Designing a nanobody against a DUF4351 domain-containing protein

Our target is a bacterial DUF4351 domain-containing protein: MLMTVAERLEKRGEARGRVEGEAKGRNAILSRQLAKRFGQDIFDISLQERLRSATPEQLDHWAERILDAKTLEEVFEE

Our starting nanobody, numbered sequentially along the chain, is: QVQLQESGGGLVQAGGSLRLSCAASGNTISDDIIGWYRQAPGKEREFVAAINDEDKPSYADSVKGRFTISRDNAKNTVYLQMNSLKPEDTAVYYCASIQYFYWGQGTQVTVSS

Co-folded model of the target and the binder:
């Protein structure tokens, strides 16, 4: 049985909401970890925009980097 | 949808005090890091103070000892008590959700000499 147009639009909306929720959750955790390691005063406008615009994959990558980084800048290096 | 609204700004003489409020609606701030920032004319917005979900405060060096940040989770509000104000403190003050990227509209603080 083929899905209706309405069902396809609903699934697309659900998938988009899930991706946004995953990024929001990842950002909350990463921001807290960054604050604990490097201080709450690091969140200038540039850093906040970088975190806001990041994909879940980027956030996951940086979450791994924070374990080994010696400086804030090293977290965001490739 | 979260909204942040600053209030409490105004005109004050040097040496005076003001208390700013950052009221949140649409979501609780109890699990968030809330920051105060300020922007003077012609300058970039800069960090002033932050408070985390464990009520641990942090301050920029230029305001340590003069400003106190606090949180009232029952009112979903963060406060910035500003004492011993200087003309250099003149700016628009913004509160922000660091973890969720929401900004208020800003409140003007003007300190006359």
């Amino acid at each position: 049985m083929l899905m209706t147009v309405a069902e396809r639009l609903e699934k697309r909306g659900e998938a988009r909401g899930r991706v946004e929720g995953e990024a929001k959750g990842r950002n909350a955790i990463l921001s807290r970890q960054l604050a604990k390691r490097f201080g709450q005063d690091i969140f200038d406008i540039s850093l906040q925009e970088r975190l806001r615009s990041a994909t879940p994959e980027q956030l996951d990558h940086w979450a791994e980097r924070i374990l080994d980084a010696k400086t804030l800048e090293e977290v965001f290096e490739e | 949808q979260v909204q942040l609204q600053e209030s409490g700004g105004g005109l004050v003489q040097a040496g005076g005090s003001l208390r700013l409020s950052c009221a949140a609606s649409g979501n609780t701030i109890s699990d968030d890091i809330i920051g105060w920032y300020r922007q003077a004319p012609g300058k970039e917005r800069e960090f002033v103070a932050a408070i985390n979900d464990e009520d641990k405060p942090s301050y920029a060096d230029s305001v340590k000892g003069r400003f106190t940040i606090s949180r009232d989770n029952a009112k979903n509000t963060v406060y910035l008590q500003m004492n011993s104000l200087k003309p250099e403190d003149t700016a628009v003050y913004y509160c922000a959700s660091i973890q969720y990227f929401y900004w208020g509209q800003g409140t003007q603080v003007t300190v006359s000499s």

Every structure and binding effect here, however plausible, is a prediction and not a measurement.

The first candidate is Ile33His + Lys56His + Pro57His. The nanobody's Ile33 grazes target Ser31, Arg32 and Ala35, while target Gln40 hydrogen-bonds to Lys56's backbone and brushes Pro57. Predicted binding is greatly reduced, so the starting design remains the baseline, our best so far. No reliable pose emerges, and we cannot blame any one replacement.

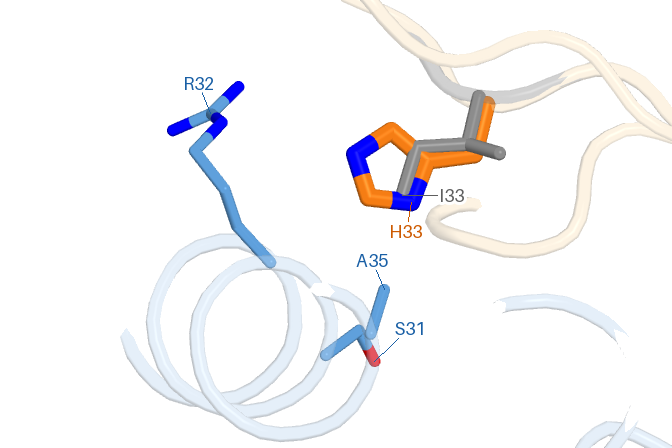
Ile33His is shown with the old side chain in gray, the new in orange, and target Ser31, Arg32 and Ala35 in blue. These views use one predicted model apiece and draw its polar contacts as dashes; the text goes by what most predictions agree on, which may be fewer bonds.

Next, Ser58Gly removes a CDR2 side chain that hydrogen-bonds to target Gln40. This candidate scores far below the baseline and has no convincing pose. Losing the whole side chain may leave a gap or loosen the backbone.

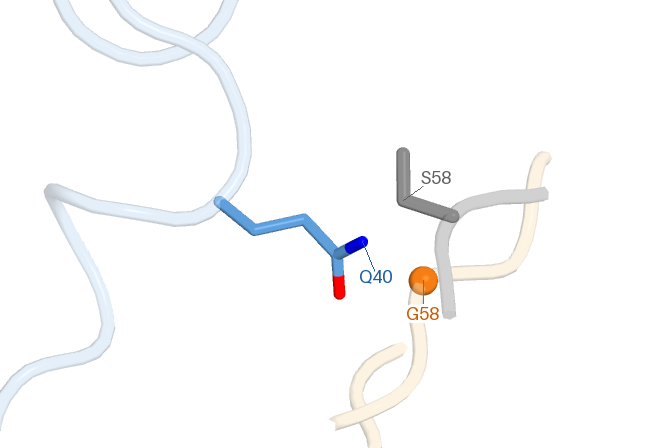
Ser58Gly appears beside target Gln40.

In CDR3, Ser97Thr adds a methyl group to a residue that just reaches target Gln48. Predicted binding is essentially unchanged, and we keep serine. Threonine makes no lasting target contact, which may explain the indifference, although the nanobody's Gln99 gains a hydrogen bond to the backbone of target Ala28.

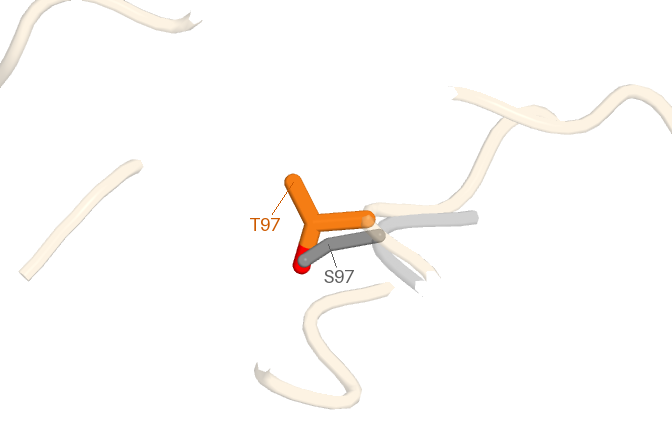
Ser97Thr has no target residue close enough to draw.

Next door, Ile98Phe replaces a side chain resting against target Phe43. The candidate is predicted to bind far worse. It cannot be placed confidently, perhaps because a rigid ring does not fit where the smaller isoleucine sits.

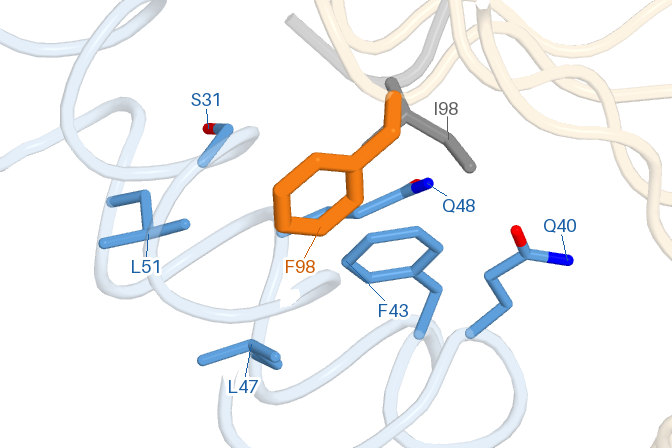
Ile98Phe is shown among target residues including Gln40, Phe43 and Gln48.

Phe101Ala takes away a CDR3 ring that lies against target Asn27, Leu51 and Arg52. Predicted binding is reduced. Alanine keeps only the Arg52 contact and is presumably too short to span this patch.

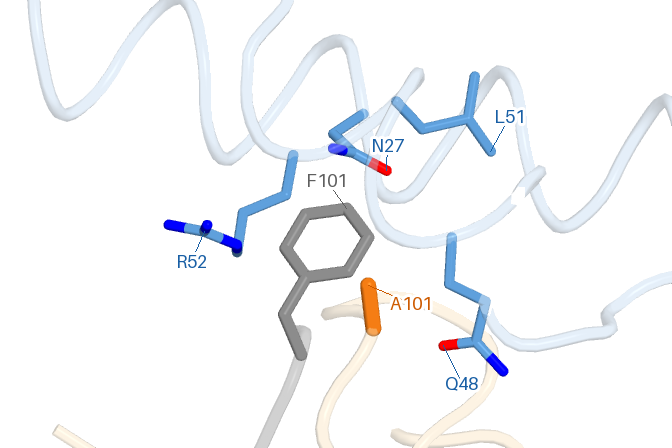
Phe101Ala faces target Asn27, Gln48, Leu51 and Arg52.

Now consider Asn27Trp + Ile33Val + Ile98Met. The nanobody's own Asn27, in CDR1, has no steady partner; Ile33 skims target Ser31, Arg32 and Ala35, and Ile98 meets target Phe43. Together these replacements score below the baseline. With the pose uncertain, contacts cannot tell us which is responsible.

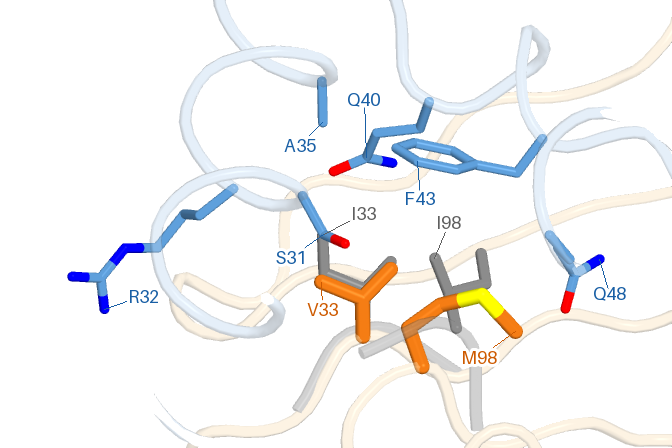
Ile98Met and Ile33Val are laid onto the baseline's pose, near target residues including Arg32, Gln40 and Phe43.

Ile33Asn alone puts a polar amide at that light CDR1 contact with target Ser31, Arg32 and Ala35. It is predicted to destabilize the complex greatly, and no dependable pose results. Isoleucine's hydrophobic bulk may support the binding surface more than its faint contacts suggest.

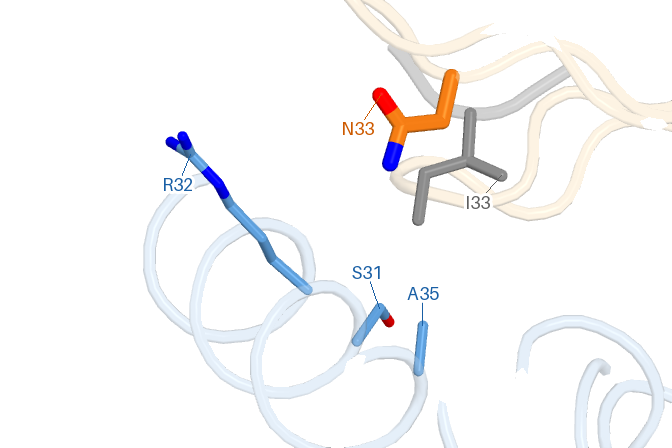
Ile33Asn sits near target Ser31, Arg32 and Ala35.

Still on the starting design, Phe101Gln exchanges the ring touching target Asn27, Leu51 and Arg52 for an amide. Predicted binding is improved, and this becomes the baseline. Gln101 hydrogen-bonds to target Asn27 and lies against Gln48 and Arg52. Glutamine seems to offer both the reach that alanine lacks and a polar tip suited to these neighbors.

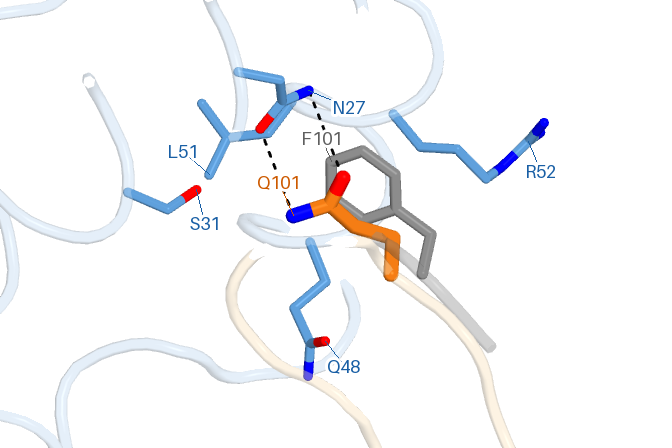
Phe101Gln is drawn with target Asn27, Ser31, Gln48, Leu51 and Arg52.

Gln99Ile changes a CDR3 residue that leans on target Ala28 and Arg32. This candidate is predicted to bind better, so we carry it forward. Ile99 covers target Ser31 as well, suggesting that a branched hydrophobic side chain fits this helical face. Target Arg32 switches its salt bridge from the nanobody's Asp53 to Asp31, and target Gln40 gains a hydrogen bond to the backbone of nanobody Ala50, though some packing by Phe47 and Gln101 is lost.

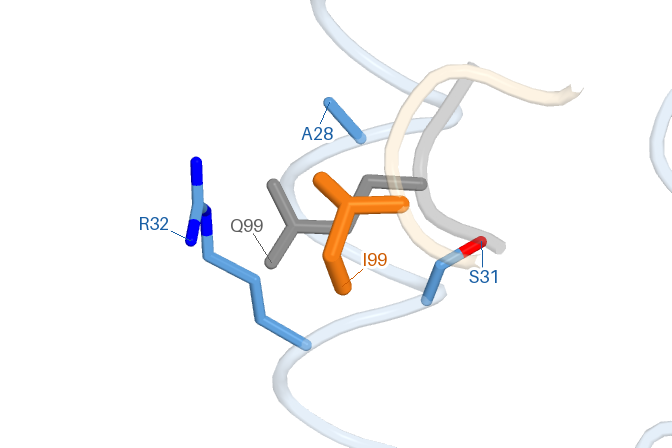
Gln99Ile lies alongside target Ala28, Ser31 and Arg32.

Ile98Tyr brings a hydroxyl-bearing ring to the contact with target Phe43. It scores far below the baseline. Tyrosine still touches Phe43 and even hydrogen-bonds to the backbone of target Gln40. However, the nanobody's Tyr37 loses its hydrogen bond to target Gln48, and Ile99 loses target Ser31. Accommodating the ring probably disturbs the surrounding interface.

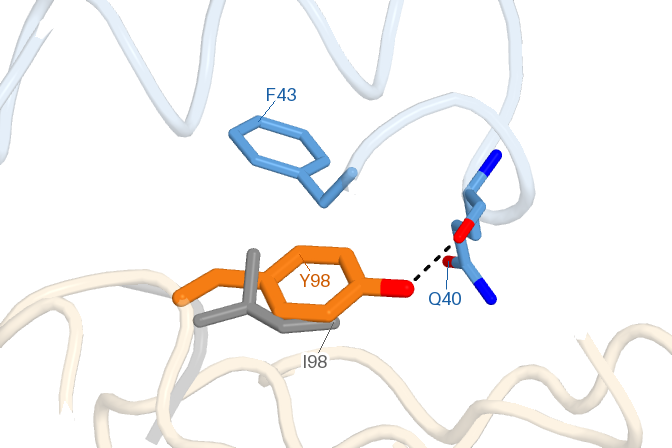
Ile98Tyr appears with target Gln40 and Phe43.

Asn52Ser + Ile98Ala + Ile99Leu alters the nanobody's hydrogen bond to target Gln40, its contact with Phe43, and its packing along Ala28, Ser31 and Arg32, respectively. Predicted binding is sharply reduced, with no trustworthy pose. Shorter or reshaped side chains may leave gaps, but we cannot separate their effects.

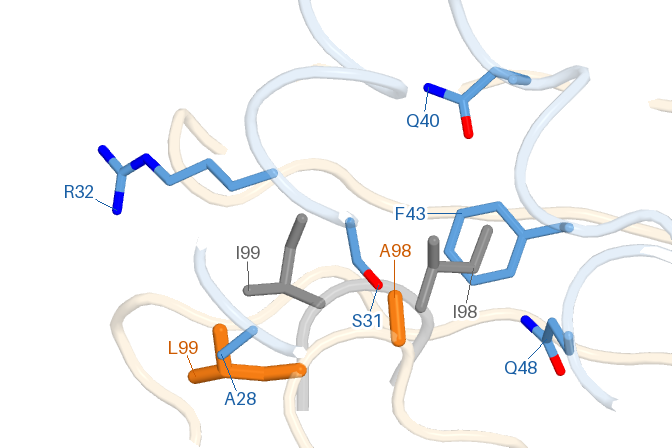
Ile99Leu and Ile98Ala are shown with target residues including Ala28, Arg32 and Phe43.

Asp55Gly + Ser97Gly + Tyr102Ile changes CDR2 and CDR3 residues that have no persistent contact with the target. The combination scores above the baseline and takes its place. The new residues make no persistent contact either, while Gln101 loses a hydrogen bond to target Ser31 and Trp103 loses its packing against target Gln48. The contacts do not explain this gain; altered loop shape is one possibility, and no single replacement can take credit.

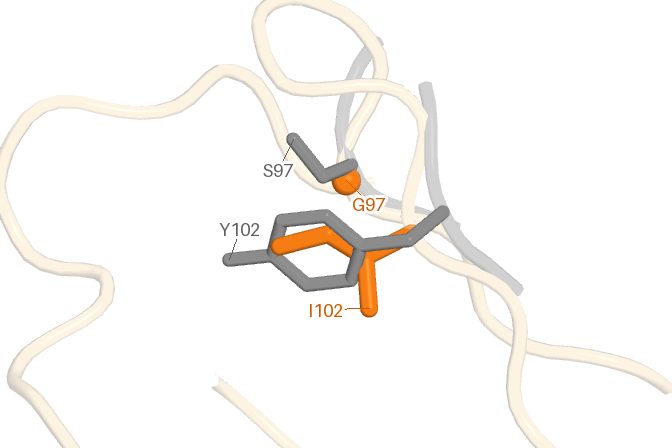
Tyr102Ile and Ser97Gly have no target residue near enough to draw.

Ile51Glu puts a charge at a CDR2 position that only brushes target Gln40. This replacement is predicted to destabilize the complex. The faint contact persists, and the nanobody's Glu54 gains a salt bridge with target Lys36. The cost may therefore lie within the nanobody, where isoleucine could help anchor the loop.

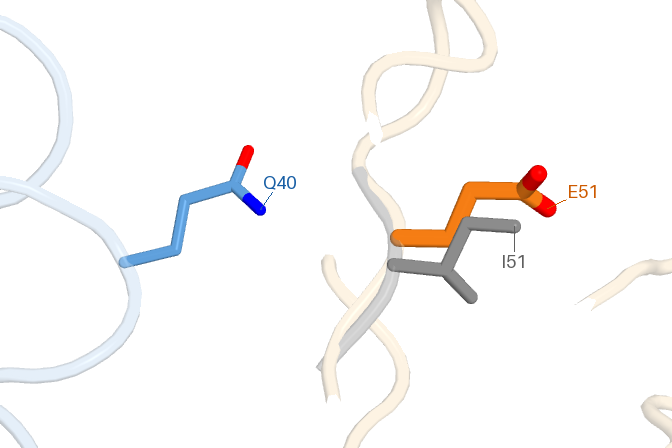
Ile51Glu is pictured near target Gln40.

Ser58Ala removes the hydroxyl from a residue that hydrogen-bonds to target Gln40 and rests against it. Predicted binding is about unchanged, and serine stays. Alanine nestles against target Gln40 and Asp41; the nanobody's Glu54 pairs with target Lys36, while Ala50 loses its bond to Gln40. Recalling glycine, albeit on an earlier baseline, we can infer that having a small side chain matters more than having the hydroxyl.

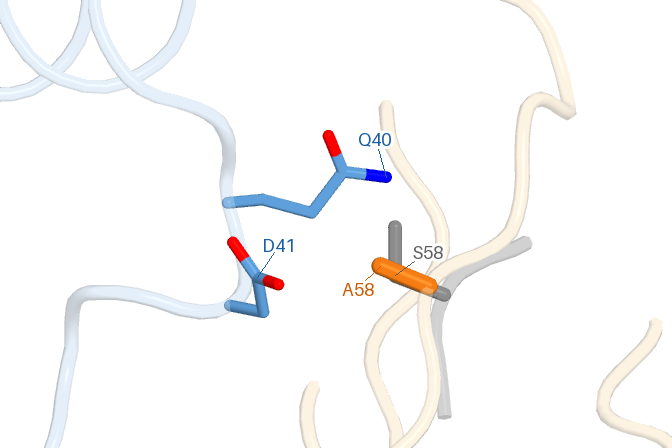
Ser58Ala sits beside target Gln40 and Asp41.

Ile99Ser places a small polar residue where isoleucine covers target Ala28, Ser31 and Arg32. The candidate is predicted to bind much worse. Serine reaches only Ala28, and the nanobody's Tyr100 loses a hydrogen bond to target Arg32. New salt bridges from Asp53 and Glu54 in CDR2 apparently cannot make up for the lost coverage.

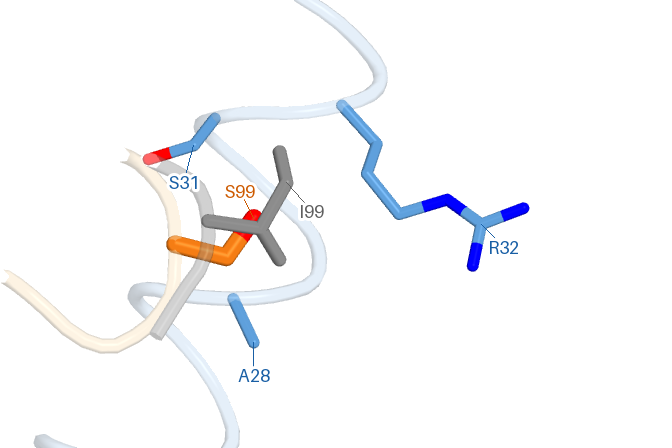
Ile99Ser faces target Ala28, Ser31 and Arg32.

Ile98Phe now returns on the current baseline, where isoleucine still meets target Phe43. Predicted binding is again greatly reduced, and the pose is unresolved. The intervening replacements seem to have made no room for a ring.

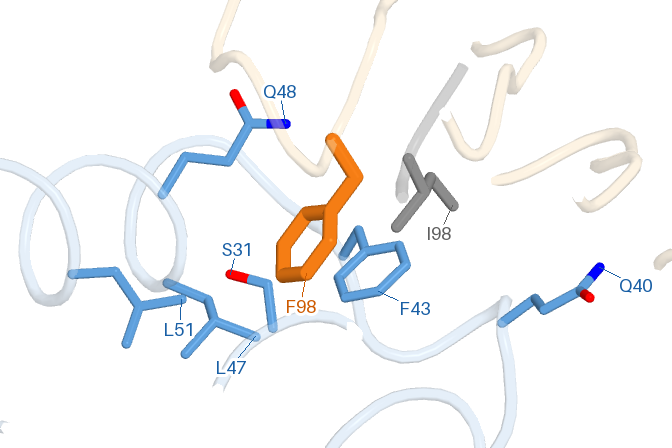
Ile98Phe is drawn amid target residues including Gln40, Phe43 and Leu47.

Our best design therefore carries Asp55Gly + Ser97Gly + Gln99Ile + Phe101Gln + Tyr102Ile. It is predicted to bind far better than the start, with moderate confidence in the modelled interface.

Its sequence is: QVQLQESGGGLVQAGGSLRLSCAASGNTISDDIIGWYRQAPGKEREFVAAINDEGKPSYADSVKGRFTISRDNAKNTVYLQMNSLKPEDTAVYYCAGIIYQIWGQGTQVTVSS

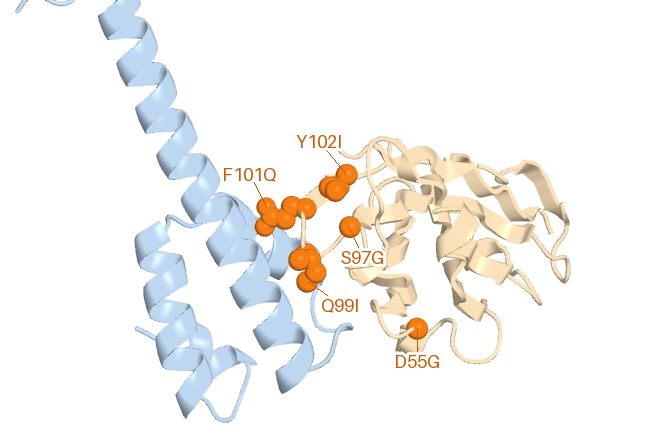
The final complex shows the target in pale blue and the nanobody in pale orange, with side chains that differ from the start as orange spheres.

So what does this target want? In the nanobody's CDR3, the predictions favor isoleucine at 98 against target Phe43, branched hydrophobic bulk at 99 across target Ala28, Ser31 and Arg32, and a long polar side chain at 101 reaching target Asn27. Around them, the nanobody's Asp31 and Tyr100 hold target Arg32, while Asn52, Ser58 and the backbones of Ala50 and Lys56 hydrogen-bond to target Gln40. Framework residues Tyr37, Arg45 and Trp103 gather around target Ile45, and Phe47 meets target Asp41.

The predictions also favor keeping the nanobody's isoleucines at 33 and 51, with serine or alanine at 58. They argue against aromatic rings at 98, very short side chains at 99 or 101, and glycine at 58.